The surface this nanobody covers on a bacterial acyl carrier protein is mostly helical and rich in acidic side chains, with aromatic residues in the adjoining loops. All structures and outcomes here are computed rather than measured, and real binding may differ.

Target sequence: MESIIRDRIEETFLNELPVESLRQLAIDLNEEGIGKDTILKEFHEFDAFLIKEWRDIEVDILEDVIDMMTGYYVGRNLELK

Starting nanobody: QVQLQESGGGLVQAGGSLRLSCTTSGRTFGIVRMSWFRQAPGEEREFVGAIRLSDGYTYYADSVKGRFTISRDNAKNTFYLQMNSLKTEDTAVYYCAANVGSSVVRGPGYYYWGQGTQVTVSS

Numbering runs sequentially along each chain, without an antibody scheme. Each mutant is compared with the baseline, the best design so far.

## N99R

Binder N99, in the CDR3 loop, has no steady contact with the target. What does a longer, positive side chain do here?

It is predicted to improve binding greatly and becomes the baseline. R99 forms salt bridges with target D56 and D60, probably supplying reach and charge that asparagine lacks.

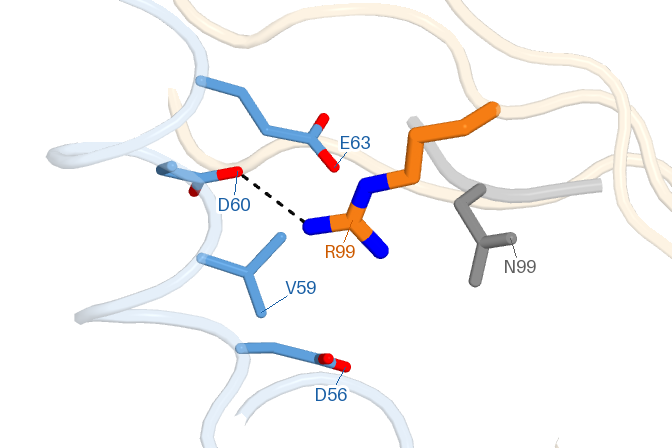
N99R near target D56 and D60, with the old side chain gray, the new one orange and target residues blue. Each close-up shows one of several predicted models, with close polar atoms joined by dashes; the description keeps to bonds found in a majority of the models.

## V32R + S54G

In CDR1, V32 only grazes target E63, D67 and Y72. In CDR2, S54 hydrogen-bonds to target T70 and rests against Y72. How does changing both fare?

Predicted binding improves, and both mutations carry forward. R32 forms salt bridges with target D64 and D67, while the G54 backbone hydrogen-bonds to target Y72. Charge pairing is a plausible cause, though neither mutation is tested alone here.

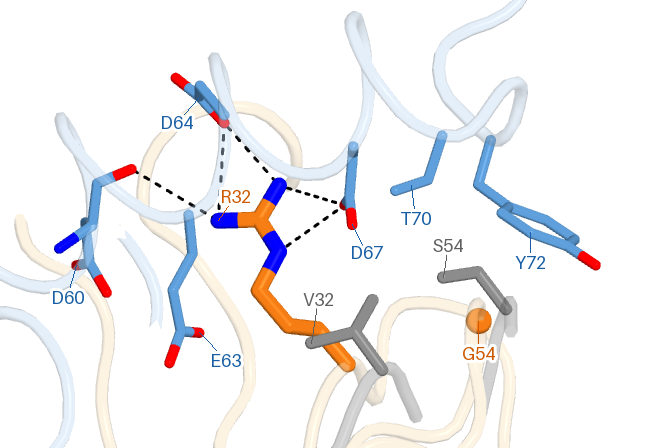
V32R + S54G near target D64, D67 and Y72.

## R52Y + S102E

R52 in CDR2 pairs with target E63 and D67 and touches I66, while S102 in CDR3 contacts target D60. What follows from tyrosine and glutamate?

Predicted binding is essentially unchanged, so the baseline stays. Y52 lies against target H44, E63 and I66 and hydrogen-bonds to D67 and the E63 backbone. E102 has no lasting contact, so a gain and a loss may cancel.

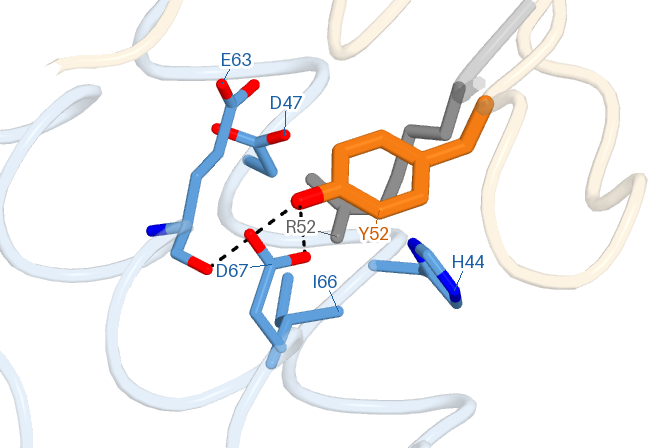
R52Y near target H44, E63, I66 and D67.

## G54S

Binder G54 hydrogen-bonds through its backbone to target Y72. What happens if serine returns?

This is predicted to impair binding and is not kept. S54 touches target Y72 without that hydrogen bond. In this baseline, glycine's flexibility may position the backbone better.

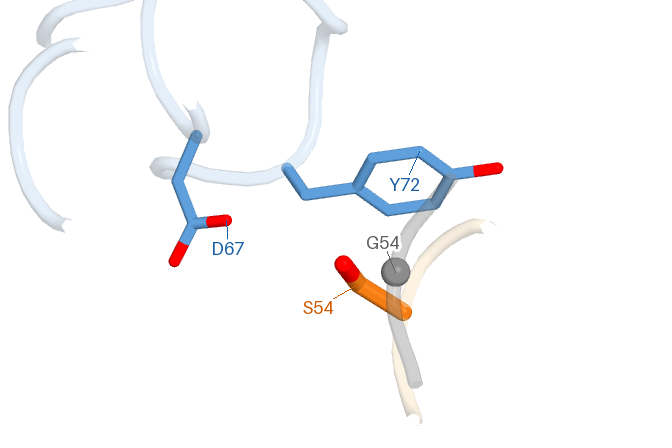
G54S near target D67 and Y72.

## R99F + G109E

In CDR3, R99 pairs with target D56 and D60, and the G109 backbone bonds to that same D60. How do a ring and an acid compare?

They are predicted to impair binding, and the baseline holds. F99 leans on target V59 and D60 without salt bridges, and E109 finds no steady partner. Making the loop more negative probably suits this acidic patch poorly.

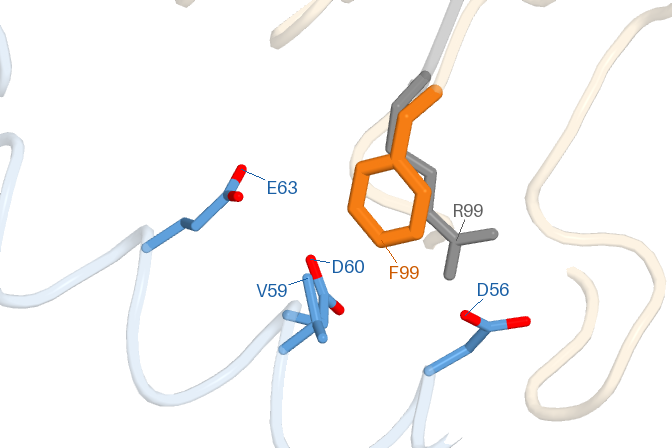
R99F near target D56, V59 and D60.

## G54S + G101P

Binder G54 bonds to target Y72, and G101 in CDR3 just brushes target D60. What comes of replacing both glycines?

Predicted binding is impaired, so both glycines stay. P101 sits against target D60, but position 54 loses its backbone bond and binder R52 loses its salt bridge to target E63. Proline apparently fails to offset the serine.

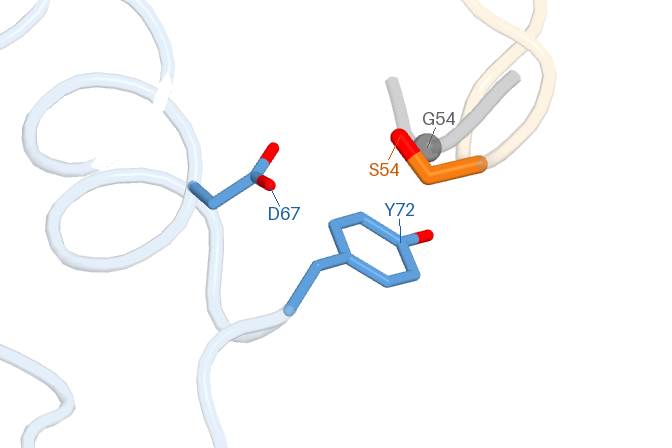
G54S near target D67 and Y72.

## R52Y + G54S

Binder R52 pairs with target E63 and D67, and binder G54 bonds to target Y72. What do these two familiar mutations do together?

The pair is predicted to improve binding and becomes the baseline. Y52 again meets target H44, E63, I66 and D67, while S54 hydrogen-bonds to target T70. Since G54S alone is unfavorable, tyrosine appears to make the difference, perhaps by combining ring packing with hydrogen bonding.

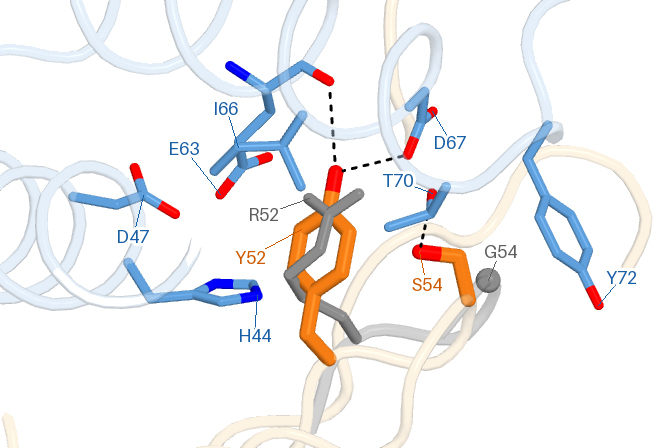
R52Y + G54S near target H44, E63, D67 and T70.

## R32Y

Binder R32 forms salt bridges with target D64 and D67. How does the same arginine-to-tyrosine swap play out here?

It is predicted to impair binding severely and is dropped. Y32 touches and hydrogen-bonds to target E63, but both salt bridges vanish, suggesting that this position needs a positive charge.

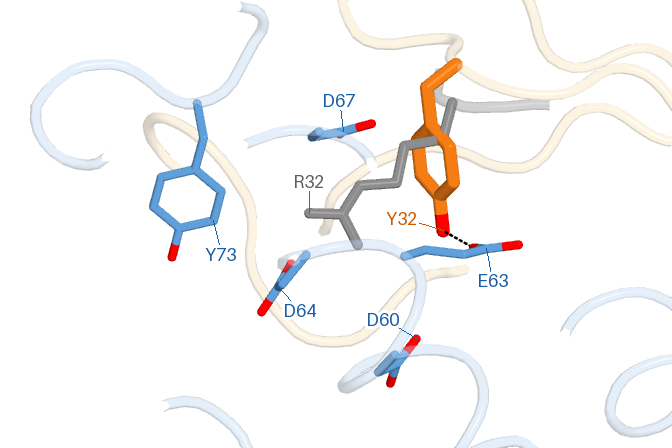
R32Y near target E63, D64 and D67.

## R33K + Y57L

R33 in CDR1 touches target I51 and pairs with E63. Y57 in CDR2 lies against target K41 and H44 and hydrogen-bonds to E45. What do lysine and leucine change?

Predicted binding is greatly impaired, and the baseline stands. The mutant cannot be placed reliably on the target, so no contacts explain the result or single out either mutation.

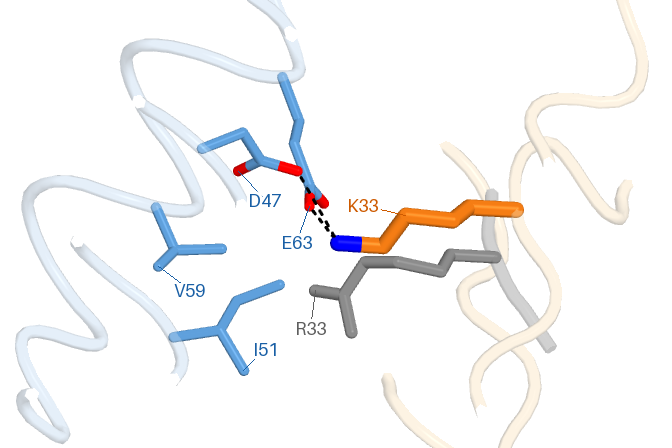
R33K near target I51 and E63.

## Y111W

Y111 in CDR3 only skims target I51, W54 and D56. Does a larger ring matter?

Predicted binding stays about level, and tyrosine remains. W111 packs against target W54 and D56 and hydrogen-bonds to the latter, but binder G109 loses its bond to target D60, possibly an even trade.

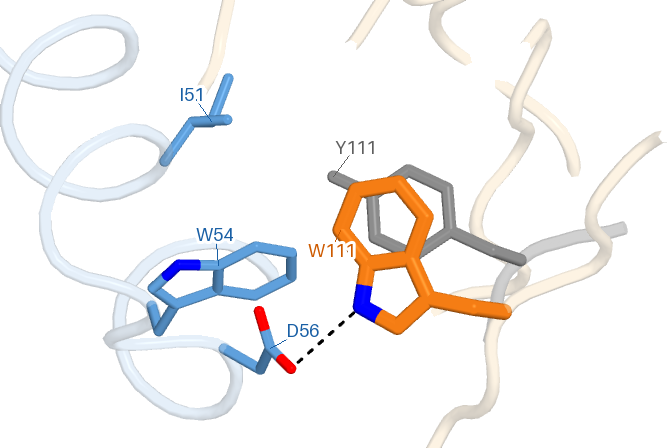
Y111W near target I51, W54 and D56.

## R106G

R106 in CDR3 has no stable target contact. What is the effect of removing its side chain?

There is little predicted effect, and the baseline is retained. G106 makes no steady contact either, suggesting that positive charge counts mainly where it meets an acid.

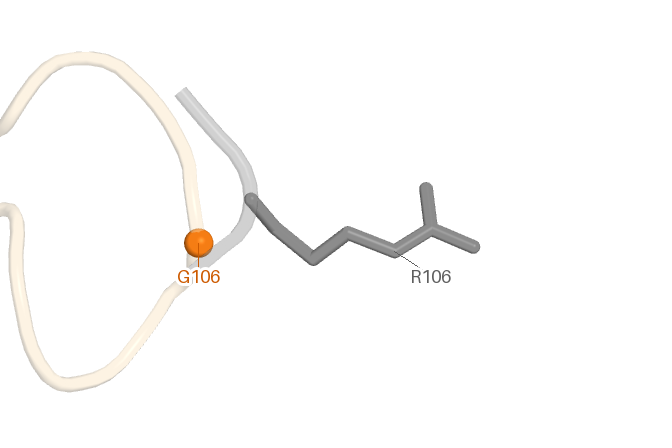
R106G, with no target residue close enough to draw.

## Y52H + P108N

Binder Y52 packs against target H44, E63 and I66 and bonds to D67 and the E63 backbone. P108 in CDR3 grazes target D60. How do histidine and asparagine fare?

They are predicted to impair binding sharply and are set aside. H52 keeps most contacts but loses the backbone bond, and N108 has no steady partner. The shorter ring or the loss of proline's rigidity could be responsible.

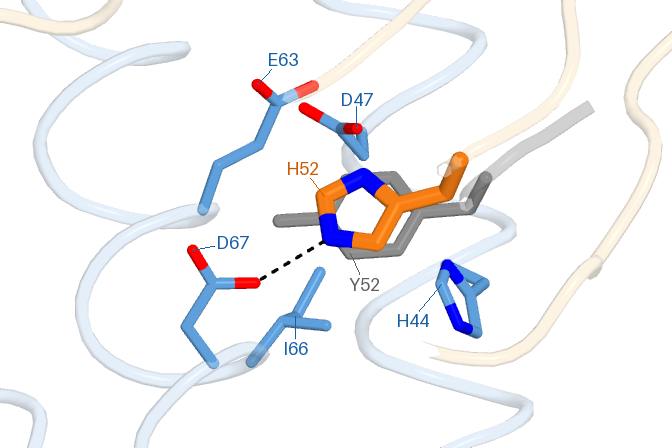
Y52H near target H44, E63, I66 and D67.

## Y59S

Y59 in CDR2 hydrogen-bonds to target H44 and D47 and covers A48 and I51. What happens when it shrinks to serine?

Predicted binding hardly moves, so the baseline stays. S59 only brushes target E45 and A48. Binder framework residues F37 and F47 gain contacts with target I51 and K52, respectively, which may compensate.

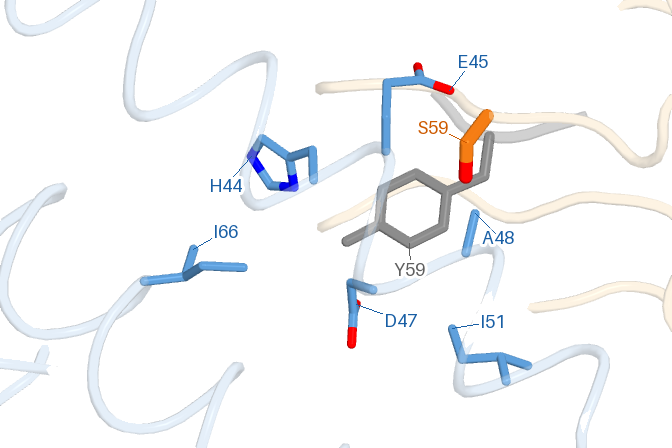
Y59S near target H44, D47, A48 and I51.

## R32K

Binder R32 lies against target E63 and pairs with D64 and D67. Does the kind of positive side chain matter?

Lysine leaves predicted binding about the same, and arginine is kept. K32 preserves both salt bridges, supporting the idea that charge is what counts here.

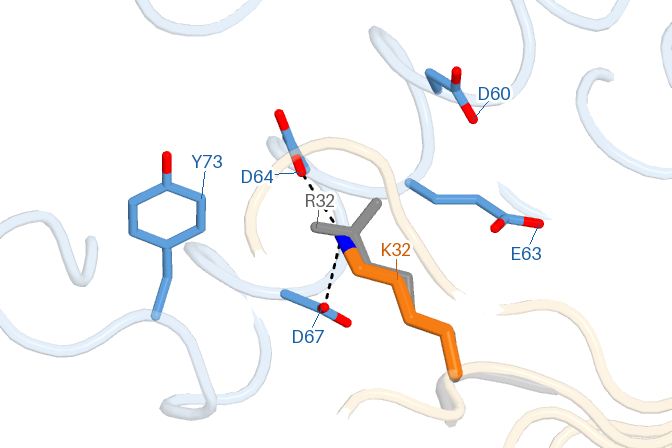
R32K near target E63, D64 and D67.

## R33N + Y59I

Binder R33 touches target I51 and pairs with E63, while binder Y59 spans target H44, D47, A48 and I51. What do two smaller residues bring?

The mutant is predicted to impair binding greatly and is discarded. N33 only hydrogen-bonds to target E63, I59 touches target H44 and A48, and binder Y52 loses its bonds to target E63 and D67. Since position 59 tolerates serine, suspicion falls on R33N, although isoleucine may contribute.

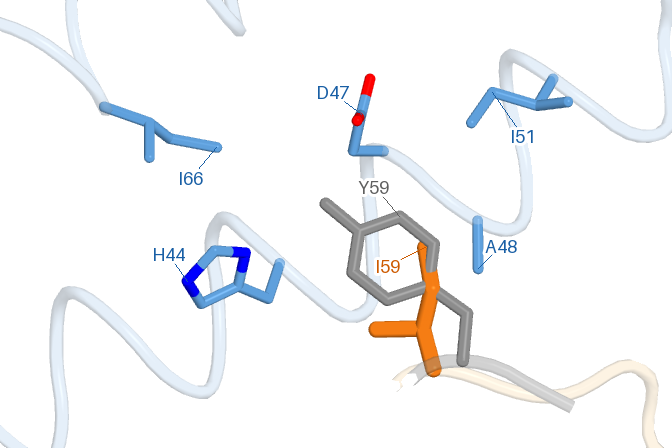
Y59I near target H44, D47, A48 and I51.

## R32Y + Y57S

Binder R32 pairs with target D64 and D67, and binder Y57 contacts target K41, H44 and E45. What results from changing them together?

A large impairment of binding is predicted, leaving the baseline in place. No reliable bound arrangement emerges to interpret. R32Y is already costly alone, so the part played by Y57S is unknown.

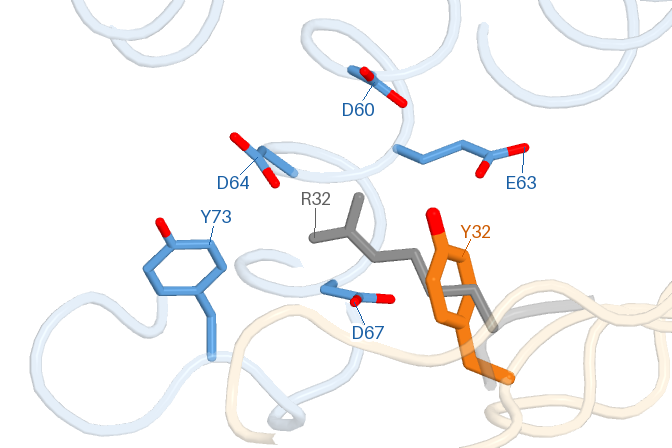
R32Y, laid onto the baseline's pose, near target E63, D64 and D67.

## What the target wants

The best design comes from the R52Y + G54S mutant. It differs from the start by V32R + R52Y + N99R and is predicted to bind far better, with a confidently modelled interface.

Final nanobody: QVQLQESGGGLVQAGGSLRLSCTTSGRTFGIRRMSWFRQAPGEEREFVGAIYLSDGYTYYADSVKGRFTISRDNAKNTFYLQMNSLKTEDTAVYYCAARVGSSVVRGPGYYYWGQGTQVTVSS

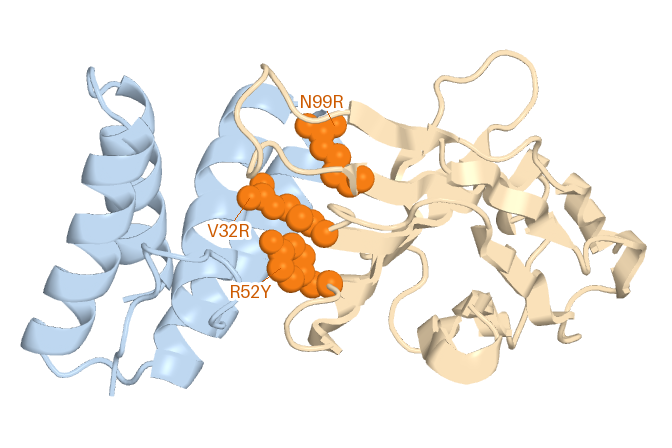
The final complex, with the target pale blue, the binder pale orange and side chains that differ from the start as orange spheres.

The predictions favor positive side chains that reach the target's acids: arginine at binder position 99 for D56 and D60, arginine or lysine at 32 for D64 and D67, and probably arginine at 33 for E63. They also favor binder Y52, alongside S54, for packing and hydrogen bonds. Binder Y57 may matter but is never changed alone, and framework aromatics cover target I51 and W54.

Binder positions 59, 106 and 111 each tolerate the single mutation tried. The predictions argue against neutral rings in place of R32 or R99 and, less certainly because the mutations come in pairs, against histidine at 52 or an acid beside target D60.